The target was an N-acetylmuramidase domain-containing protein from Alphaproteobacteria: MGARGLLTAPVGKGRRAANRPADVRTVQHLFNAIDDRAARPENGRSDAALVERINRFQREVLRYPHPDGRVDPEGRTLQMLLARAGERMRARRPAPPADADDSWTSWAQGQLAELQRAMAGAWSSLFADRSRERRVSAPSPAGRTAGKSATPAAPAPAASGGAARKLTDRDYIDAAARLGRDIDPLLVRALATVESGGRSGFGADGLPKIAFEGHWFRKLTKKRYDETHPLLSYPYKTKAGWQWQKNNKDHATAWRTLREAMALDADAALQSTSWGMCQVLGANYWKCGYKDVFAFVEAMKAGERGQLEAFVGYCLKTPGMVSALRRKDFTGMARAYNGDDYGTYDKQFAREYKALGGKV

The starting design was an 83-residue, three-helix minibinder: SRARREVFEELLEIMEEAASDLALLRERAGERAFRAIERYRREVERIDEMDEEELTELFNRGMRLATRIHDRAIREAEALLRQ

Predicted structure:
Amino acid sequence: MGARGLLTAPVGKGRRAANRPADVRTVQHLFNAIDDRAARPENGRSDAALVERINRFQREVLRYPHPDGRVDPEGRTLQMLLARAGERMRARRPAPPADADDSWTSWAQGQLAELQRAMAGAWSSLFADRSRERRVSAPSPAGRTAGKSATPAAPAPAASGGAARKLTDRDYIDAAARLGRDIDPLLVRALATVESGGRSGFGADGLPKIAFEGHWFRKLTKKRYDETHPLLSYPYKTKAGWQWQKNNKDHATAWRTLREAMALDADAALQSTSWGMCQVLGANYWKCGYKDVFAFVEAMKAGERGQLEAFVGYCLKTPGMVSALRRKDFTGMARAYNGDDYGTYDKQFAREYKALGGKV
Amino acid sequence: SRARREVFEELLEIMEEAASDLALLRERAGERAFRAIERYRREVERIDEMDEEELTELFNRGMRLATRIHDRAIREAEALLRQ
Repeated sequence: MGARGLLTAPVGKGRRAANRPADVRTVQHLFNAIDDRAARPENGRSDAALVERINRFQREVLRYPHPDGRVDPEGRTLQMLLARAGERMRARRPAPPADADDSWTSWAQGQLAELQRAMAGAWSSLFADRSRERRVSAPSPAGRTAGKSATPAAPAPAASGGAARKLTDRDYIDAAARLGRDIDPLLVRALATVESGGRSGFGADGLPKIAFEGHWFRKLTKKRYDETHPLLSYPYKTKAGWQWQKNNKDHATAWRTLREAMALDADAALQSTSWGMCQVLGANYWKCGYKDVFAFVEAMKAGERGQLEAFVGYCLKTPGMVSALRRKDFTGMARAYNGDDYGTYDKQFAREYKALGGKV
Repeated sequence: SRARREVFEELLEIMEEAASDLALLRERAGERAFRAIERYRREVERIDEMDEEELTELFNRGMRLATRIHDRAIREAEALLRQ
């Protein structure tokens, strides 16, 4: 219950305060919870205003005659900050009044408003760290969500022909080289094969295999089309709801659905579609290394090599993936790619690698 | 009531926004978050059968779910910044 592990080093005034950004954000957050007012930025930077707020808290709440302006990891100031923040959070969430039907609703709406404010504040604080912006700021979420609406529909992707869509041993060699030194091309092939189910990323008509995700379209178009196009814009369903199944029942239907969505908002439609043999969501174009979703789609259309290159870019931007590949750490690969709930992916990767002639 | 259902729909939208942010950072984690949201939505379908205490408990569980998803997205973003 207490403050154990909440701060790694002191925050505030003096040489003893390391003021690590995450620790400073924690202290800023606790004071915002106490203060009930327009939140100060949770930017991870200790300044004179934060030090003065610590001093006031120490003077007024802890009754220190000589505040030191510092919050120590195991100190009484931190313990009292946690207690007071908890008290304020409980006070902001009183039991609904007993005497009115709408009082529960009013209380709950207030809780939602506060949650949204806290979440927005956390994102603002994170991106205020200028030392990191260049590494993650190329296709920023803002570019994805710039609200580009009503752009005339981009032309539908033309069918591509030709055997260039099929992957060769050389393609896997090149992919492994791009991922780094000492990465086995057969391992890259094993991963791609597990992700594709062994199937081509293209249909017989020469277009990439796709799946339209209407809940993403709904999100990116801000529900604008819920009433006029309920087959294209609908809430998420985990069991592939009836709209998803209707839209994606076969390759031709999925492409017709995408073209209809593109007529409404081409950028949002392309971002709301899963592409190619690995079914990468277009909204993740930036993780694959592309400037915008249109460039990503051109790569998906170019052939299975383009789809493999996007997959490689995704792996390069996935923490822990390259090192797991180098070590042939199948558990590490599955955890990096699929998260802690990786199911049997580690065994699937190992089985495929062995089947290709790799030594496990 | 309709007003109460609208509250839960707004909470679901907040959850979905957090899960969308997480999916942009780590697609599979976002998929797991969307599955948890769908399970929660099925409980919301039964709110007309709940008394006010049950309704409050469901709402608070939803608030915690939204917070967990958001906090995971923040951690994933911090990891990318350190890369």

The binder's first and third helices lay along a helical stretch of the target. Binder Val7, Phe8, Leu55 and Phe59 gathered around target Trp104, Ile14 met target Leu112, Leu115 and Met119, and His70, Ala73, Ile74 and Ala77 covered target Trp123. All structures and binding effects here were computed, not measured. Each mutant was compared with the template, the best design up to that point.

R4N, in the binder's first helix, left predicted binding essentially unchanged. Asn4 packed on target Trp104 as the arginine had, and added a hydrogen bond to target Thr105 that brought no clear benefit.

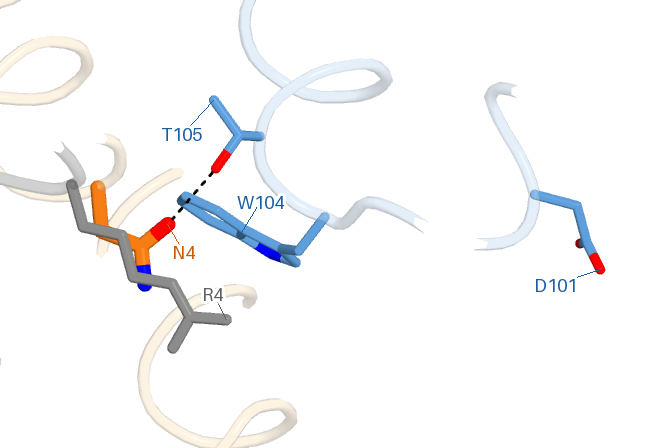
R4N near target Trp104 and Thr105, with the old side chain gray, the new one orange and target residues blue. Dashes in these pictures mark polar contacts in a single prediction; only those that persist from model to model count as bonds in the text.

R4L made no appreciable difference to the modelled interaction. Leucine also rested on target Trp104, suggesting that this contact did not need arginine's charge. The starting design remained the template.

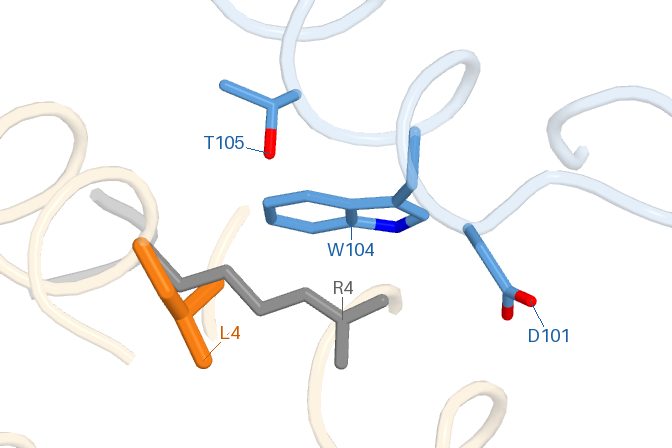
R4L beside target Asp101, Trp104 and Thr105.

L25Y+R26Q+E27P+Q83L was predicted to improve binding and became the template. The original residues, around the binder's first turn and at its C terminus, had made little or no contact. In a shifted pose, Tyr25 packed on target Trp123, Ala138 and Trp286 and hydrogen-bonded to the backbone of target Pro139, while its own backbone bonded to target Lys287. Gln26 hydrogen-bonded to the backbone of target Ala336, Pro27 met target Tyr314, and Leu83 lay against target Lys317 and Pro319. The wider footprint probably helped, though no single mutation could be credited.

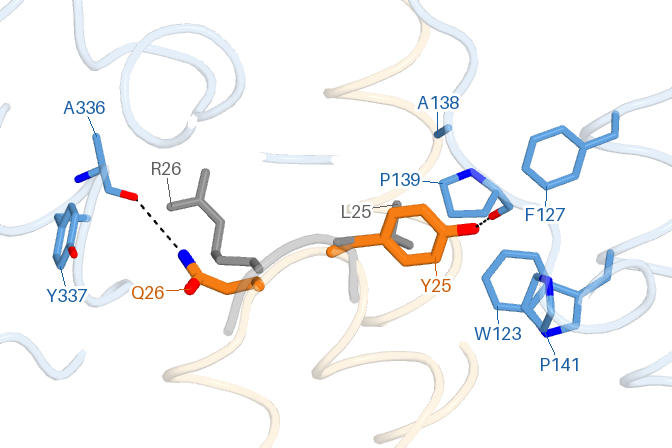
L25Y and R26Q with target Trp123, Ala138, Pro139 and Ala336.

With E17W+E31I+A77M+L80D, the modelled interaction got much weaker and the binder adopted a different pose. Trp17 lost the glutamate's salt bridge to target Lys219, and Asp80 lost the leucine's packing on target Trp286 and Lys317. Met77 contacted target Leu126 and Phe127 instead of Trp123, while position 31 had no stable partner before or after. Removing a charge pair and charging a packing position were both plausible causes.

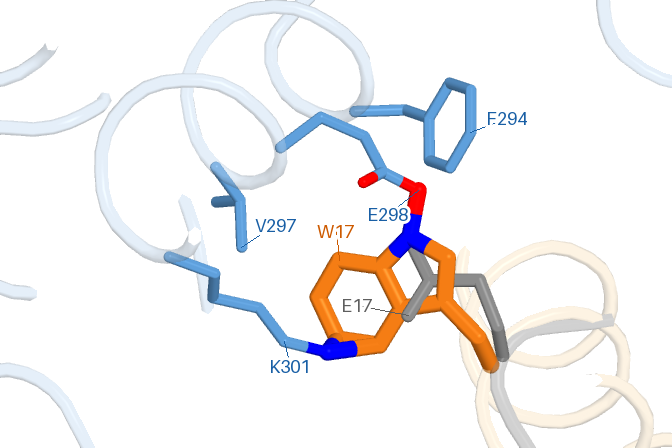
E17W near target Phe294, Val297 and Lys301, with the old binder overlaid on the new pose.

E10Q+A73V+A77L+L81F was predicted to bind far worse. Gln10 stayed on target Leu112, but the other mutations enlarged side chains on the third helix. Val73 only grazed target Trp123, Leu77 spanned Trp123 and Leu126, and Phe81 lost the leucine's contact with target Phe127. Binder Ile14, Asp21 and Leu24 also lost contacts, so the added bulk may have disturbed a close fit.

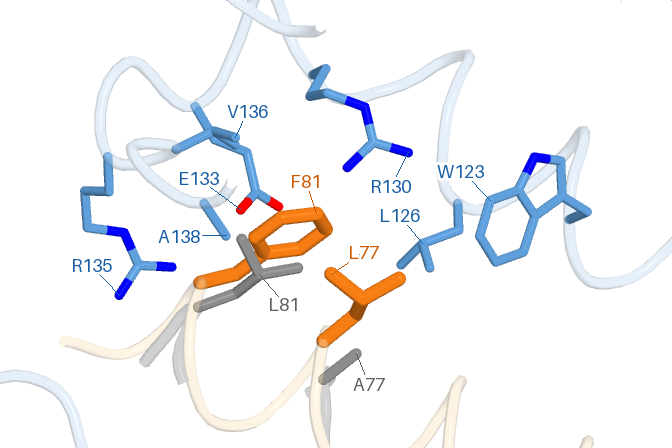
L81F and A77L facing target Trp123, Leu126 and Arg130.

R35I, in the second helix, was predicted to stabilize the complex and was carried forward. The arginine had hardly reached target Tyr236, whereas isoleucine packed against it. A compact hydrophobic side chain probably suited that aromatic ring better than a flexible, charged one.

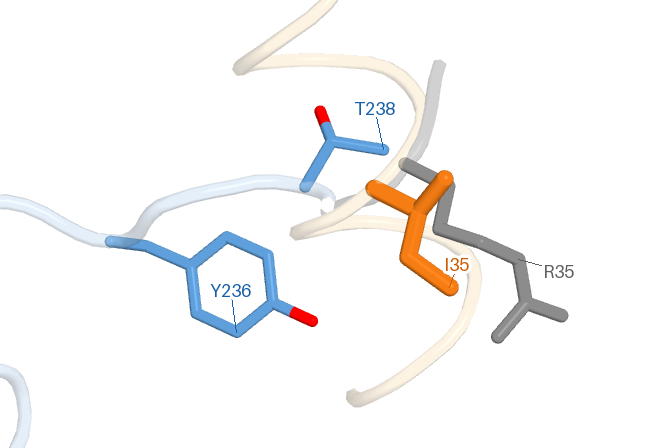
R35I beside target Tyr236 and Thr238.

A79W, late in the third helix, was predicted to impair binding. Alanine had fitted against target Pro319, but tryptophan found no lasting contact. Binder Ser20 also left target Trp216, and Leu24 lost its links to target Asn284 and Trp286. The large ring may have unsettled how the binder sat.

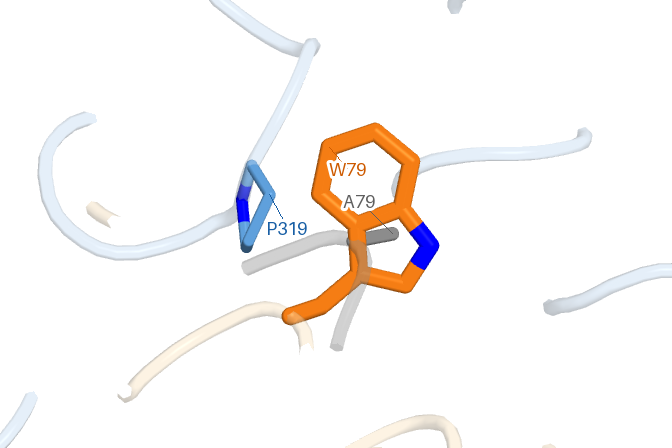
A79W near target Pro319.

H70Y was predicted to destabilize the complex severely. Tyrosine kept the third-helix histidine's packing on target Met119 and Trp123, reached Ala122 and hydrogen-bonded to the Met119 backbone, but binder Ala73 came away from Trp123. Crowding was one possibility, although the contacts did not explain so large a loss.

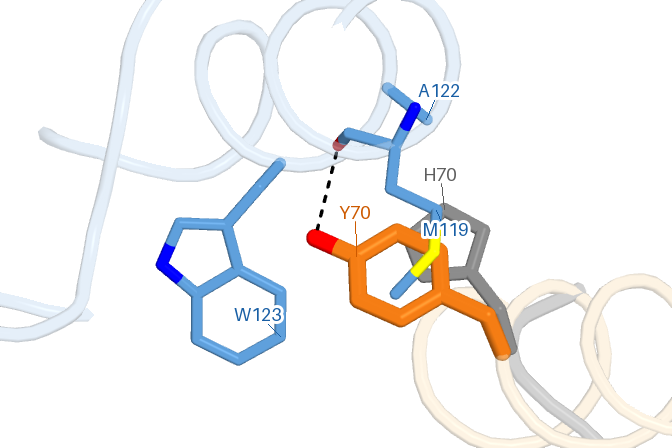
H70Y against target Met119, Ala122 and Trp123.

L83F made the modelled interaction weaker. The terminal phenylalanine added target Leu316 and Thr318 to leucine's partners, Lys317 and Pro319. Despite some gains elsewhere, binder Ala23, Glu38 and Ala79 lost their packing on target Trp216, Lys237 and Pro319, respectively. The bigger ring may have fitted locally at the expense of the wider interface.

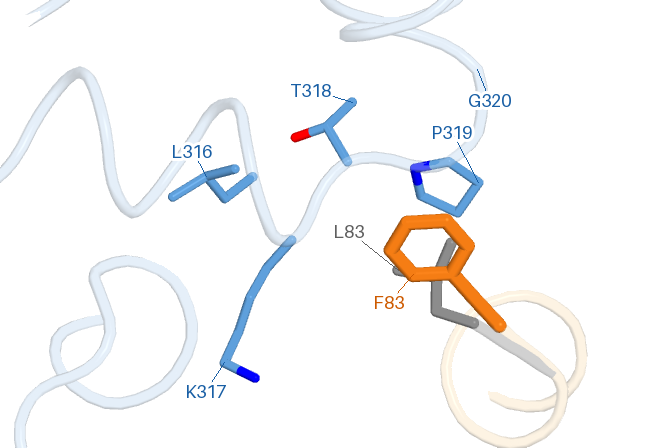
L83F along target Leu316, Lys317, Thr318 and Pro319.

L83D was predicted to bind worse. Aspartate still touched target Pro319, as binder Leu80 now did, but gave up the packing on target Lys317 and formed no salt bridge with it. Together with the phenylalanine result, this suggested a preference for a medium-sized aliphatic side chain.

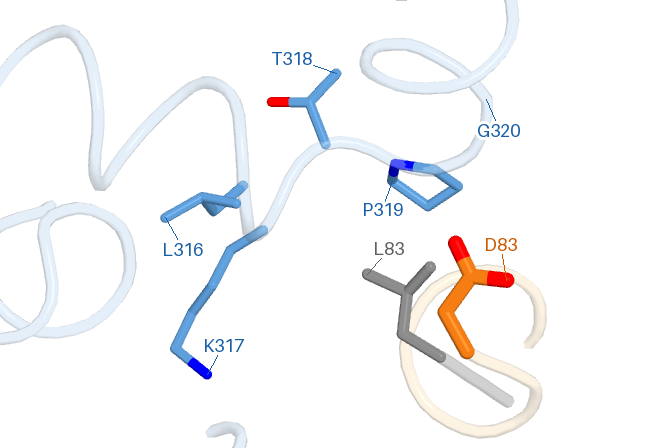
L83D near target Lys317 and Pro319.

R4N, applied to the current template, was predicted to improve binding and was kept. Asn4 packed on target Trp104 just as arginine had, without the earlier hydrogen bond to Thr105, while binder Arg28 lost a hydrogen bond to target Asn338. These contacts did not explain the gain. Since the same mutation had been neutral in the starting design, its value may have depended on the rest of the binder.

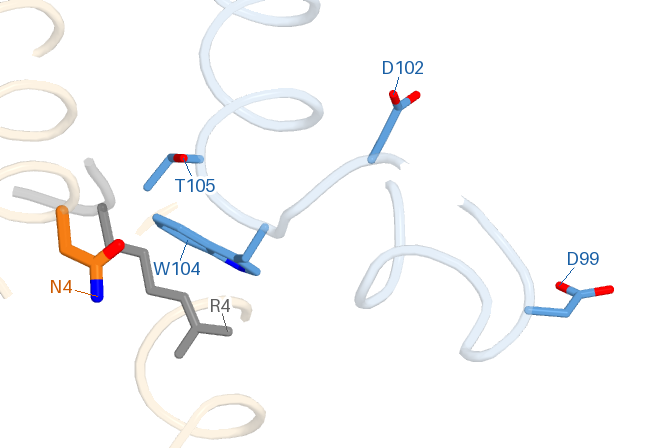
R4N beside target Asp102, Trp104 and Thr105.

E16D+L24R+R32I+A79G was predicted to impair binding greatly, and the pose shifted. None of the new residues held a contact. Position 16 lost its salt bridge to target Arg218, position 24 its packing on target Pro139, Arg144 and Trp286, position 32 its hydrogen bonds to the backbone of target Asn338 and Asp341, and position 79 its contact with target Pro319. The salt bridges of binder Glu13 and Glu17 broke too. Arginine seemed ill-suited to a pocket already holding Arg144, but the effects could not be separated.

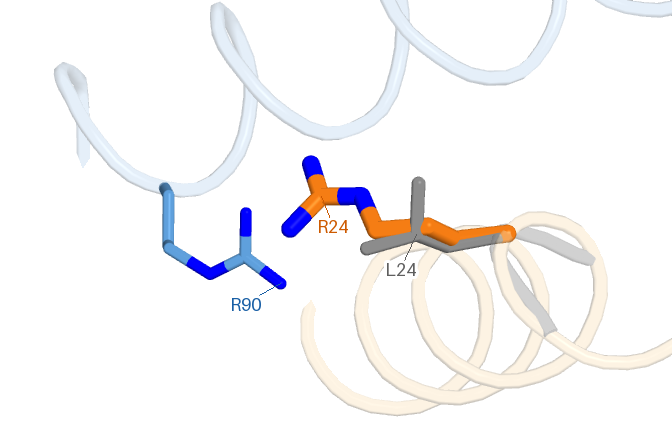
L24R near target Arg90, with the old binder overlaid on the new pose.

Q26M, in the first turn, had little effect on predicted binding, so the template stayed. Methionine exchanged glutamine's hydrogen bond to the backbone of target Ala336 for packing on target Asn338, and binder Leu24 and Arg28 gained hydrogen bonds. The position apparently tolerated either chemistry.

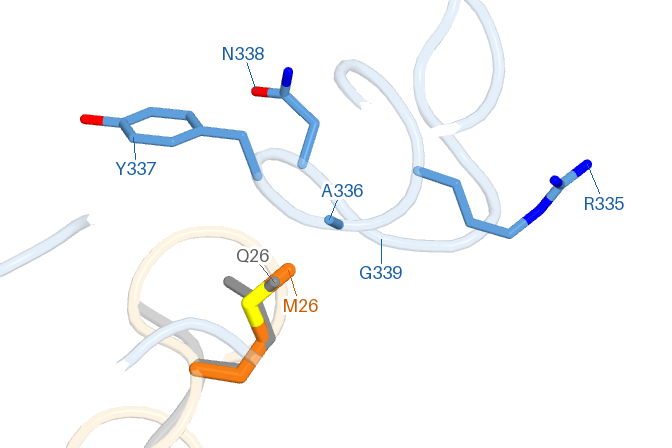
Q26M beside target Ala336, Tyr337 and Asn338.

For Q26N+R28K+F34R+A73I, the modelled interaction got far weaker and the pose moved. Asn26 lost the bond to target Ala336. Lys28 abandoned arginine's salt bridge to target Glu195 and its packing on Tyr337 and Asn338, touching target Met1 instead. Arg34 lost phenylalanine's contacts with target His215 and Tyr236, while Ile73 remained on target Trp123. Because position 26 had tolerated methionine, the second-helix losses looked the likelier cause, though neither was tested alone.

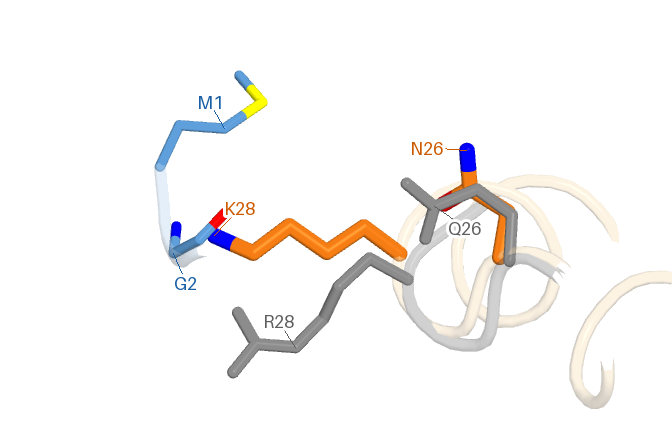
R28K and Q26N near target Met1 and Gly2, with the old binder overlaid on the new pose.

The best design carried R4N+L25Y+R26Q+E27P+R35I+Q83L and was predicted to bind far better than the start, with a confidently modelled interface: SRANREVFEELLEIMEEAASDLALYQPRAGERAFIAIERYRREVERIDEMDEEELTELFNRGMRLATRIHDRAIREAEALLRL

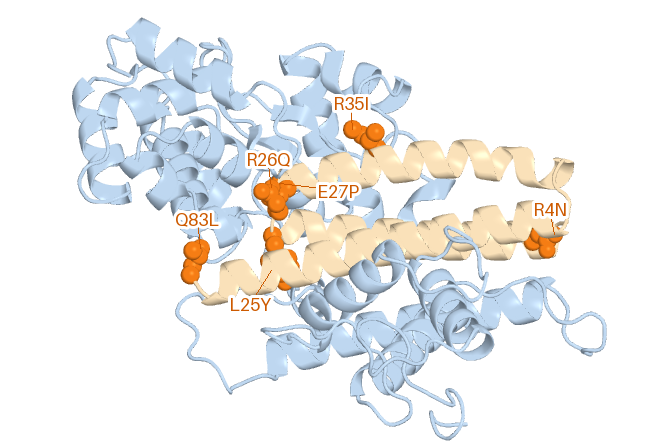
The final complex, with the target pale blue, the binder pale orange and side chains differing from the start as orange spheres.

The predictions favored a largely hydrophobic face along the target's helical stretch: binder Val7, Phe8, Leu55 and Phe59 at Trp104, Ile14 at Leu112 and Met119, and His70 with small alanines at 73 and 77 over Trp123. Beyond it, they favored nonpolar or aromatic packing, with binder Leu24, Tyr25 and Leu80 around target Trp286, Phe34 and Ile35 on target Tyr236, and Ala79 and Leu83 at target Pro319. The preferred designs also paired binder Glu13, Glu16 and Glu17 with target Lys223, Arg218 and Lys219, and kept binder Arg28 on target Glu195 and Arg32 on the backbone of target Asn338 and Asp341. Position 26 was permissive, and asparagine helped at 4 only in the later template.

Single mutations argued against larger aromatics at binder positions 70, 79 and 83, and against aspartate at 83. Combined mutations suggested, less directly, avoiding bulk at 73 and 77, charge at 24, 34 and 80, and broken salt bridges. Extra contacts at one residue did not ensure better predicted binding when others were lost elsewhere.